Designing a minibinder for a NUDIX hydrolase

An exposed phenylalanine sits on a strand of the target, a NUDIX hydrolase from Bacteroidota, facing both helices of a 66-residue minibinder. All structures and binding effects here are computed, not measured.

Target sequence: MITTAGLLLIKDQKLLLAYSNNKKAYYLPGGKVDPGETTLEGLCREIKEELNLTLNPEWCTFYSHVQAMAYGEEPPRVMEQDCFLYPEVDGFEASAEIGDLKFFSTEEYAKEQIQVEGVKIIMDQLKRDGKMI

Starting binder: QTEKERIRRAFEARVTRAGIALVEAIRAFAEERGGSPEEIRALYERLNETAREINRDFDELLEAAQ

Co-folded model of the target and the binder:
Amino acid sequence: MITTAGLLLIKDQKLLLAYSNNKKAYYLPGGKVDPGETTLEGLCREIKEELNLTLNPEWCTFYSHVQAMAYGEEPPRVMEQDCFLYPEVDGFEASAEIGDLKFFSTEEYAKEQIQVEGVKIIMDQLKRDGKMI
Amino acid sequence: QTEKERIRRAFEARVTRAGIALVEAIRAFAEERGGSPEEIRALYERLNETAREINRDFDELLEAAQ
């Protein structure tokens, strides 16, 4: 099982996703948590790398713990992910292996050729809670 | 409204610390005991529901306070 953290940044009721050039899919910004880190610490580190954004950890709000099959792992592995809400902010940009940043509704994401299981799960939860369409 | 926002963030930080601690406790319990996948999933689902309820209730209380 892989332990990860993910960022939930919502604008106009749509969720920010990041396109990986390596995995050729949109997935939740974030990544694997290192030994000795909390998931919040790992989130801040990964988001700085991927989005060139310095999170204020006091503004991160635990939202949900998700378990899903990790996308693109060989052999197939289960991942667990702590997902944190963050207030709407500007000024972030794709960095490292991230090829695009885009806000998705659930309907828009459903049209993607590759749909990451963990993203679908968190989007369903956010939509049920009225935080996105 | 600046004071309301500061109070909201302070509350959210405390809920976040509690949520992280509970996730870690459930993970440790699952690893130590090797419990059923169904039981572990139910614990995480209950944690997620509780966290959402607490945040929603707090938002309602804060909005009602003028």

Each candidate changes binder residues in the reference, the best design so far, and is compared with it.

Is there any binding penalty from Ile20 to Leu, Val23 to Arg and Asn48 to Leu?

Result: Yes, a predicted penalty. In the reference, Ile20 touches target Leu40 and Phe84, Val23 meets target Phe62 and His65, and Asn48 hydrogen-bonds to the strand. The candidate cannot be placed reliably, so the cause stays open.

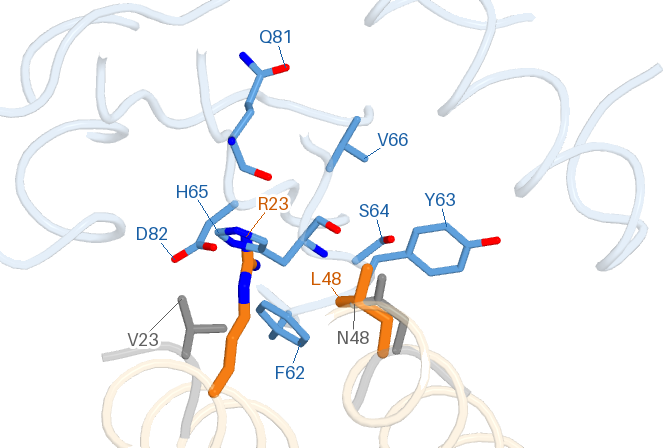
Asn48 to Leu and Val23 to Arg, overlaid on the reference pose near target Phe62, Ser64 and His65, with old side chains gray, new ones orange and target residues blue. Only one of the repeated predictions is pictured each time, with dashes for its possible hydrogen bonds; some don't hold up in repeat predictions, and the text doesn't count them.

What does Ala51 to Met do to complex formation?

Result: It is predicted to be strongly favoured. Both side chains reach target Phe62 from the second helix, but methionine may cover the ring better. Binder Thr16 also gains contact with target Thr61. This becomes the reference.

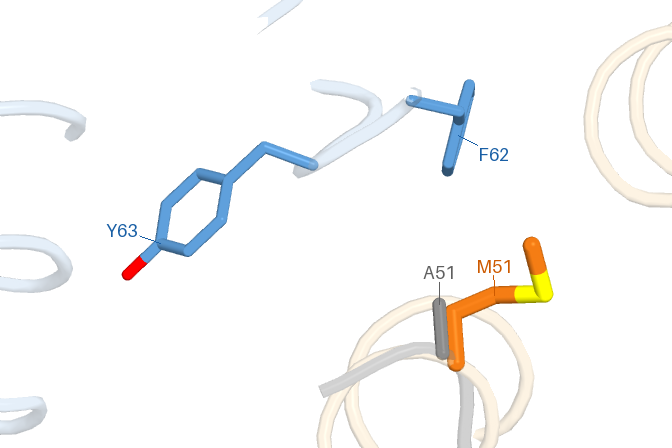
Ala51 to Met beside target Phe62 and Tyr63.

Is combining Glu12 to Arg, Gly35 to Leu and Met51 to Ala an upgrade or a downgrade?

Result: A predicted upgrade, and all three carry forward. Arg12 rests against target Thr61 without glutamate's hydrogen bond, loop residue Leu35 makes no lasting contact, and Ala51 still meets target Phe62. Binder Arg52 loses both a salt bridge to target Asp129 and a possible repulsion from target Arg128. No single change can be credited.

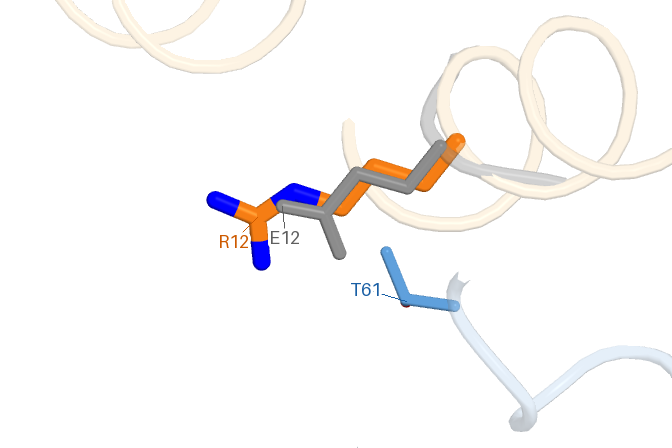
Glu12 to Arg beside target Thr61.

Does binding go down after Asn48 to Ala?

Result: Yes, it is predicted to fall. Alanine still touches target Ser64 but cannot hydrogen-bond to it or to the backbone of target His65, which probably explains the cost.

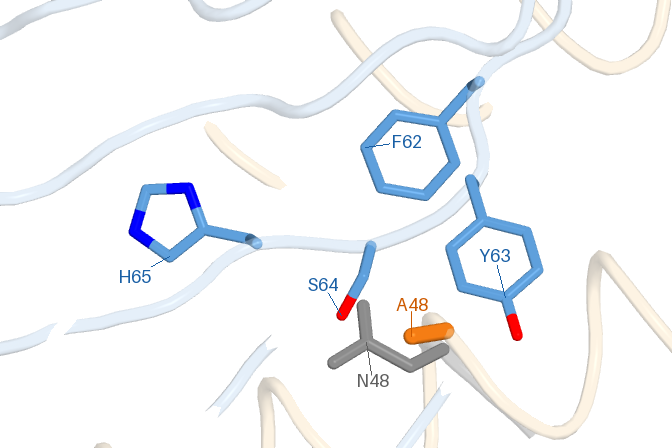
Asn48 to Ala near target Ser64 and His65.

Does Thr16 to Ser carry a binding penalty?

Result: Yes, a large predicted one. This first-helix position keeps its hydrogen bonds to the backbone of target Cys60 and Phe62 but loses contact with target Phe84. Threonine's extra methyl group seems to supply important packing.

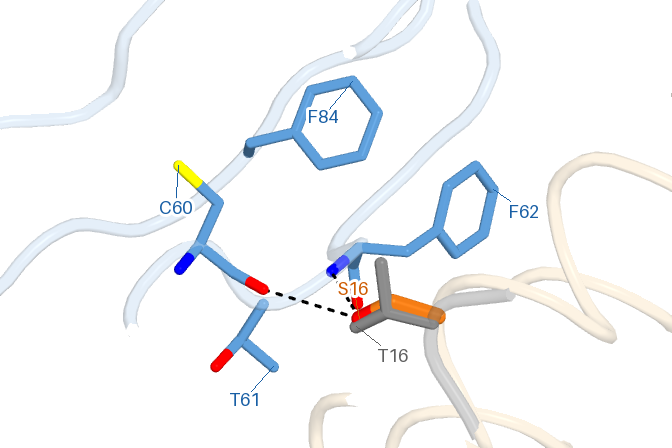
Thr16 to Ser among target Cys60, Phe62 and Phe84.

How do Arg12 to Gln, Ala13 to Asn and Asn48 to Ala affect complex formation?

Result: It is predicted to be strongly disfavoured. Asn13 settles against target Glu58, but Gln12 only grazes target Thr61, and Ala48 again gives up the strand hydrogen bonds. That last change already costs something alone.

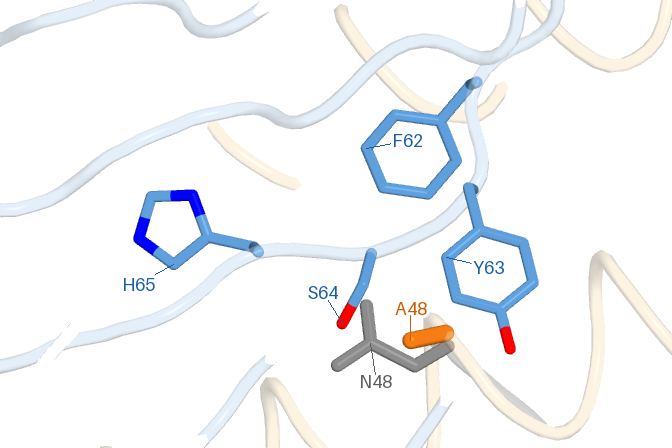
Asn48 to Ala facing target Phe62 through His65.

Do Arg12 to Glu, Ala13 to Thr and Arg56 to Asp make an upgrade or a downgrade?

Result: A large predicted downgrade. Glu12 hydrogen-bonds to target Thr61 and Thr13 to the backbone of target Glu58, but Arg56's salt bridge to target Asp129 disappears, with binder Arg52 forming one instead. Two new negative charges may suit this acidic surface poorly.

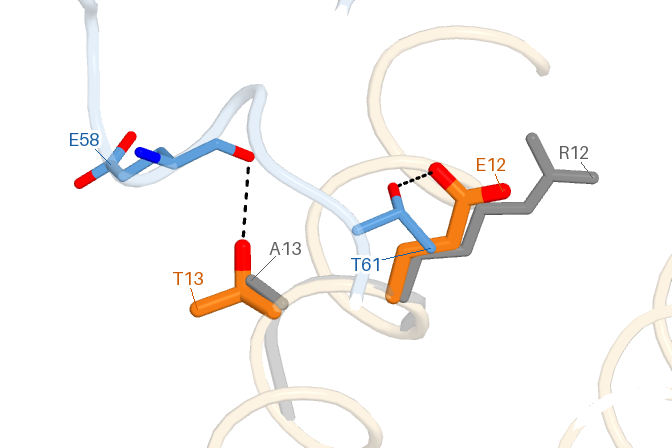
Arg12 to Glu and Ala13 to Thr near target Glu58 and Thr61.

Does binding drop with Tyr44 to Leu?

Result: Yes, modelled binding drops sharply. Leucine retains tyrosine's contact with target His65 and adds target Gln67, while binder Arg27 stops packing against target Glu80. A branched side chain may be a poor substitute for the long phenol group.

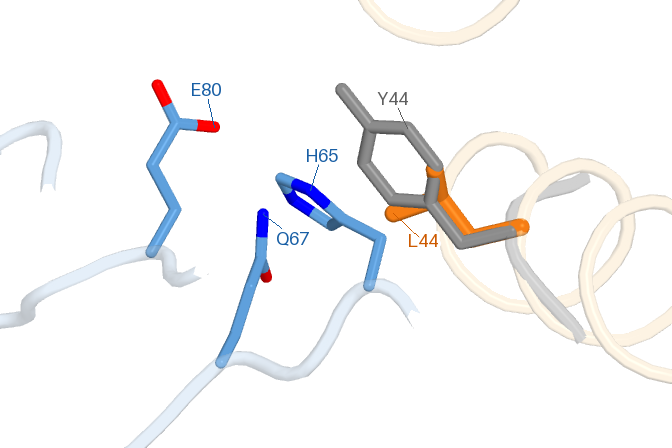
Tyr44 to Leu near target His65, Gln67 and Glu80.

Any binding penalty from Arg17 to Lys, Ile20 to Trp and Ala51 to Met?

Result: Yes, a heavy predicted penalty, and no dependable pose emerges. Arg17 has no stable target contact to lose, and Met51 is favourable in an earlier reference. Suspicion therefore falls on tryptophan, possibly too bulky for isoleucine's place against target Leu40 and Phe84.

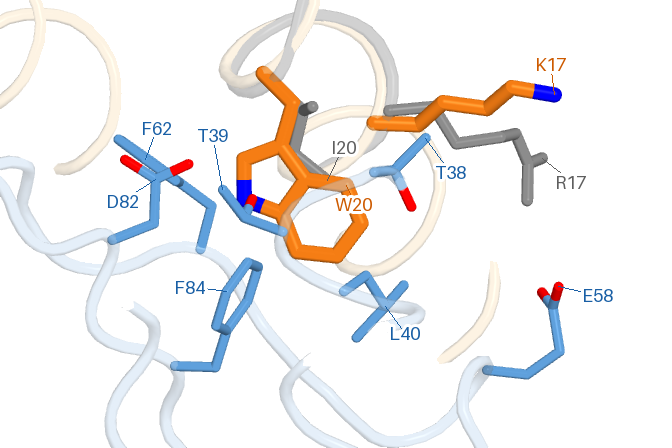
Ile20 to Trp and Arg17 to Lys, overlaid on the reference pose near target Leu40, Glu58 and Phe84.

What happens to complex formation with Tyr44 to His?

Result: It is predicted to be strongly disfavoured. The smaller ring loses hold of target His65, the binder shifts, and its Arg27, Arg52 and Arg56 all lose contacts. An aromatic ring alone appears insufficient here.

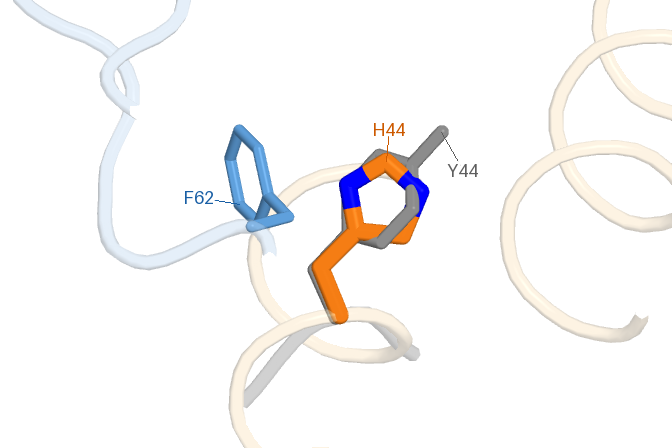
Tyr44 to His near target Phe62, with the reference overlaid on the candidate's pose.

Is the candidate with Ala13 to Asn, Val23 to Phe and Arg27 to Lys an upgrade or a downgrade?

Result: A steep predicted downgrade, in a different pose. Position 23 leaves target Phe62 and His65 for Met69 and Tyr71, position 27 swaps its salt bridge from target Glu80 to Glu74, and Asn13 hydrogen-bonds to target Gln67. Phenylalanine may not fit valine's space, though it is not tested alone.

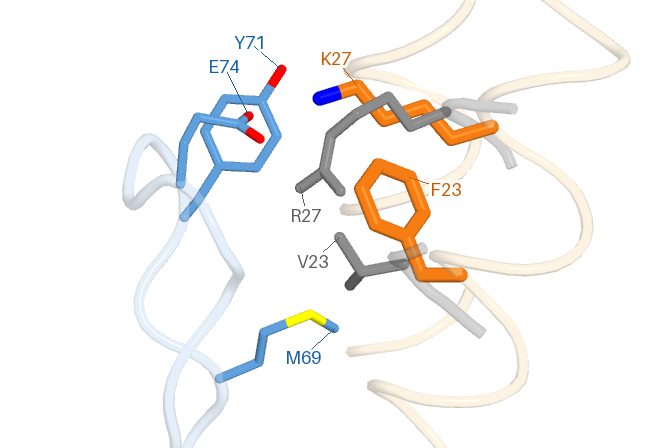
Val23 to Phe and Arg27 to Lys near target Met69, Tyr71 and Glu74, with the reference overlaid on the candidate's pose.

Does binding go down after Ile40 to Thr?

Result: No, it is predicted to rise, and this becomes the reference. Both side chains merely brush target Gln67 from the second helix, so the contacts do not explain the gain.

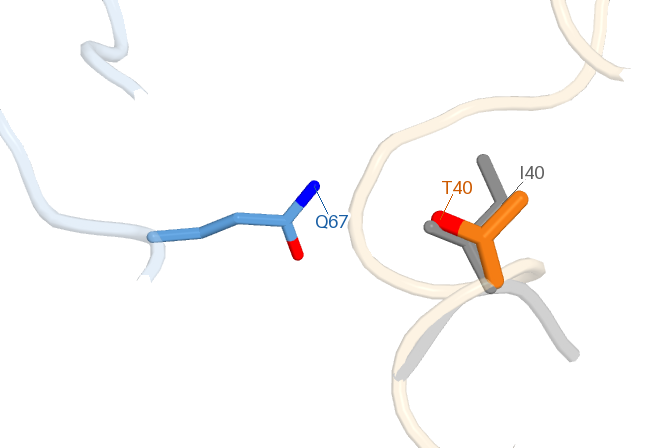
Ile40 to Thr beside target Gln67.

Is there a binding penalty for Thr16 to Met, Pro37 to Thr and Arg56 to Tyr?

Result: Yes, a large one is predicted. Met16 reaches target Leu40, which binder Ile20 no longer touches, but forfeits threonine's hydrogen bonds to the target backbone. Position 37 leaves target Met1, and position 56 loses its salt bridge. Any of these could contribute.

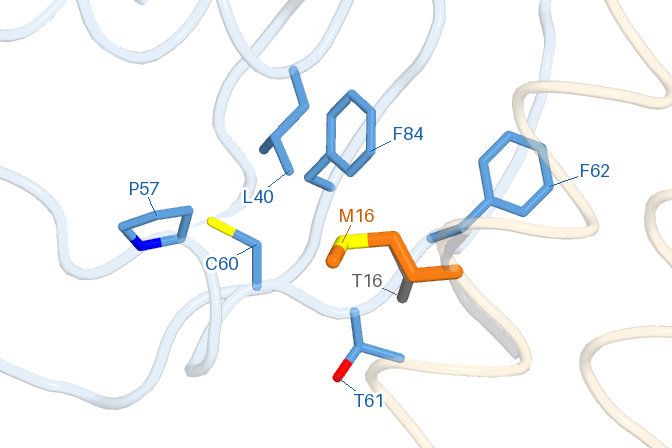
Thr16 to Met among target Leu40, Cys60, Phe62 and Phe84.

How does Tyr44 to Leu affect complex formation now that the binder carries Thr40?

Result: It is again predicted to be strongly disfavoured. Tyrosine here spans target His65 and Gln67, whereas leucine reaches only the histidine. Since leucine fares badly with or without the glutamine contact, tyrosine's shape probably matters more.

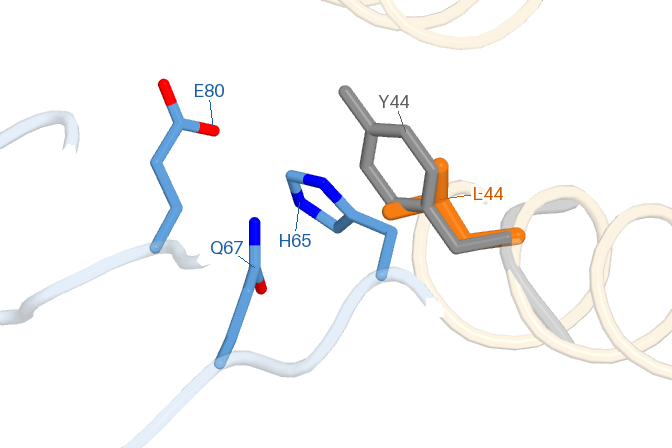
Tyr44 to Leu beside target His65, Gln67 and Glu80.

Is Leu47 to Ile an upgrade or a downgrade?

Result: Neither; the prediction is a sideways move, and Leu47 stays. These equally sized hydrophobic side chains both lie against target Phe62, which appears to tolerate the different branching.

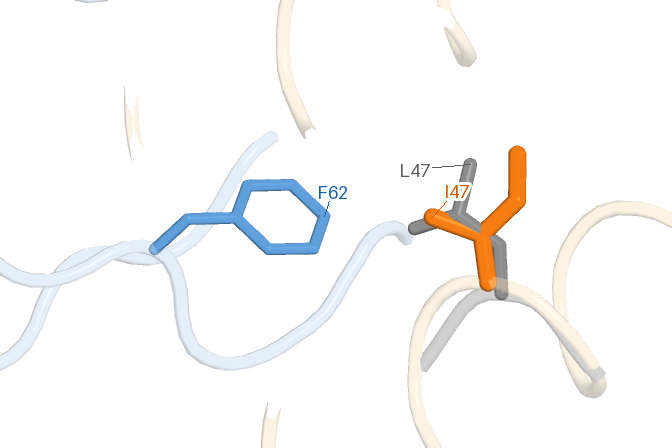
Leu47 to Ile beside target Phe62.

Does binding weaken with Ile20 to Val?

Result: No, it is expected to stay about level, and Ile20 is retained. The shorter valine loses target Leu40 but keeps target Phe84, suggesting that the leucine contact is dispensable.

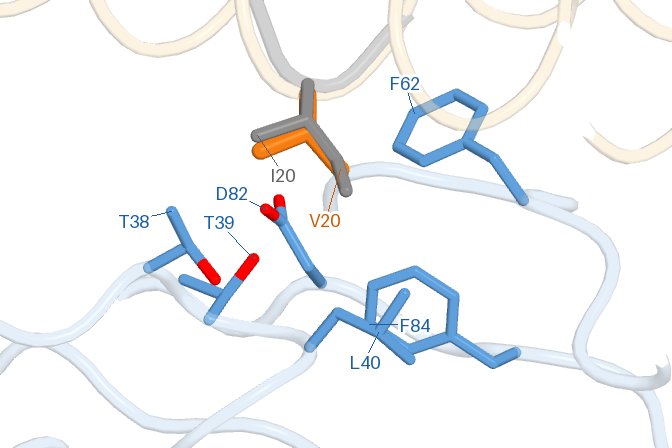
Ile20 to Val near target Leu40 and Phe84.

Any binding penalty from Leu47 to Phe?

Result: Yes, a severe predicted penalty. Contact with target Phe62 persists, so the contacts offer no explanation. With isoleucine tolerated, the larger, rigid ring may simply crowd the position.

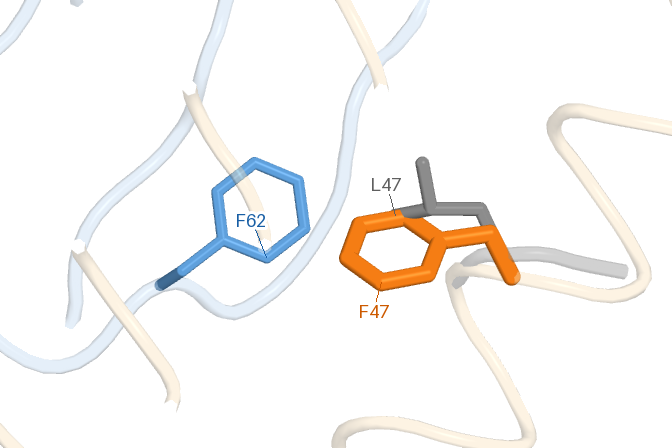
Leu47 to Phe beside target Phe62.

What do Arg27 to Tyr, Arg52 to Leu and Arg56 to Asn mean for complex formation?

Result: It is predicted to be strongly disfavoured. Salt bridges to target Glu80 and Asp129 vanish, along with Arg52's hydrogen bonds to target Tyr63, Ser64 and Gln125. The neutral replacements make glancing contact at most, so the lost polar network is the likely cause.

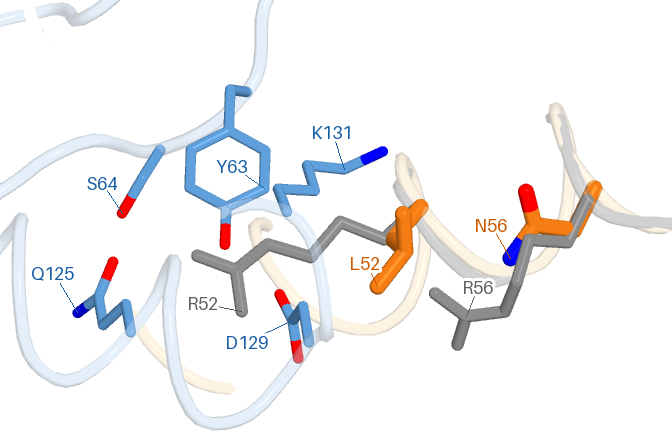
Arg52 to Leu and Arg56 to Asn near target Tyr63, Ser64, Gln125 and Asp129.

The best design carries Glu12 to Arg, Gly35 to Leu and Ile40 to Thr. Its interface is modelled with confidence, and it is predicted to bind far better than the start.

Final binder: QTEKERIRRAFRARVTRAGIALVEAIRAFAEERGLSPEETRALYERLNETAREINRDFDELLEAAQ

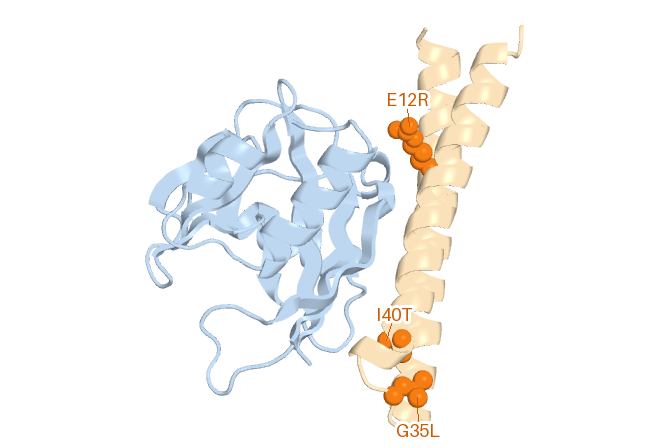
The final complex, with the target pale blue, the binder pale orange and side chains that differ from the start as orange spheres.

The predictions favour a binder that covers target Phe62 and Phe84 with aliphatic side chains: isoleucine or valine at 20, valine at 23, and leucine or isoleucine at 47. Alanine serves at 51, although methionine is a large gain in its one isolated test. Thr16 combines packing with hydrogen bonds to the target backbone, Asn48 bonds to the same strand, and Tyr44 lies against target His65.

Around this core, the predictions favour threonine at 40 and arginines at 27, 52 and 56, facing target Glu80, Gln125 and Asp129. The evidence for these arginines, as for Arg12 and Leu35, comes only from combined changes. The predictions argue against bulky aromatics at 47 and probably at 20 and 23, against trimming Thr16 or Asn48, and against leucine or histidine in place of Tyr44.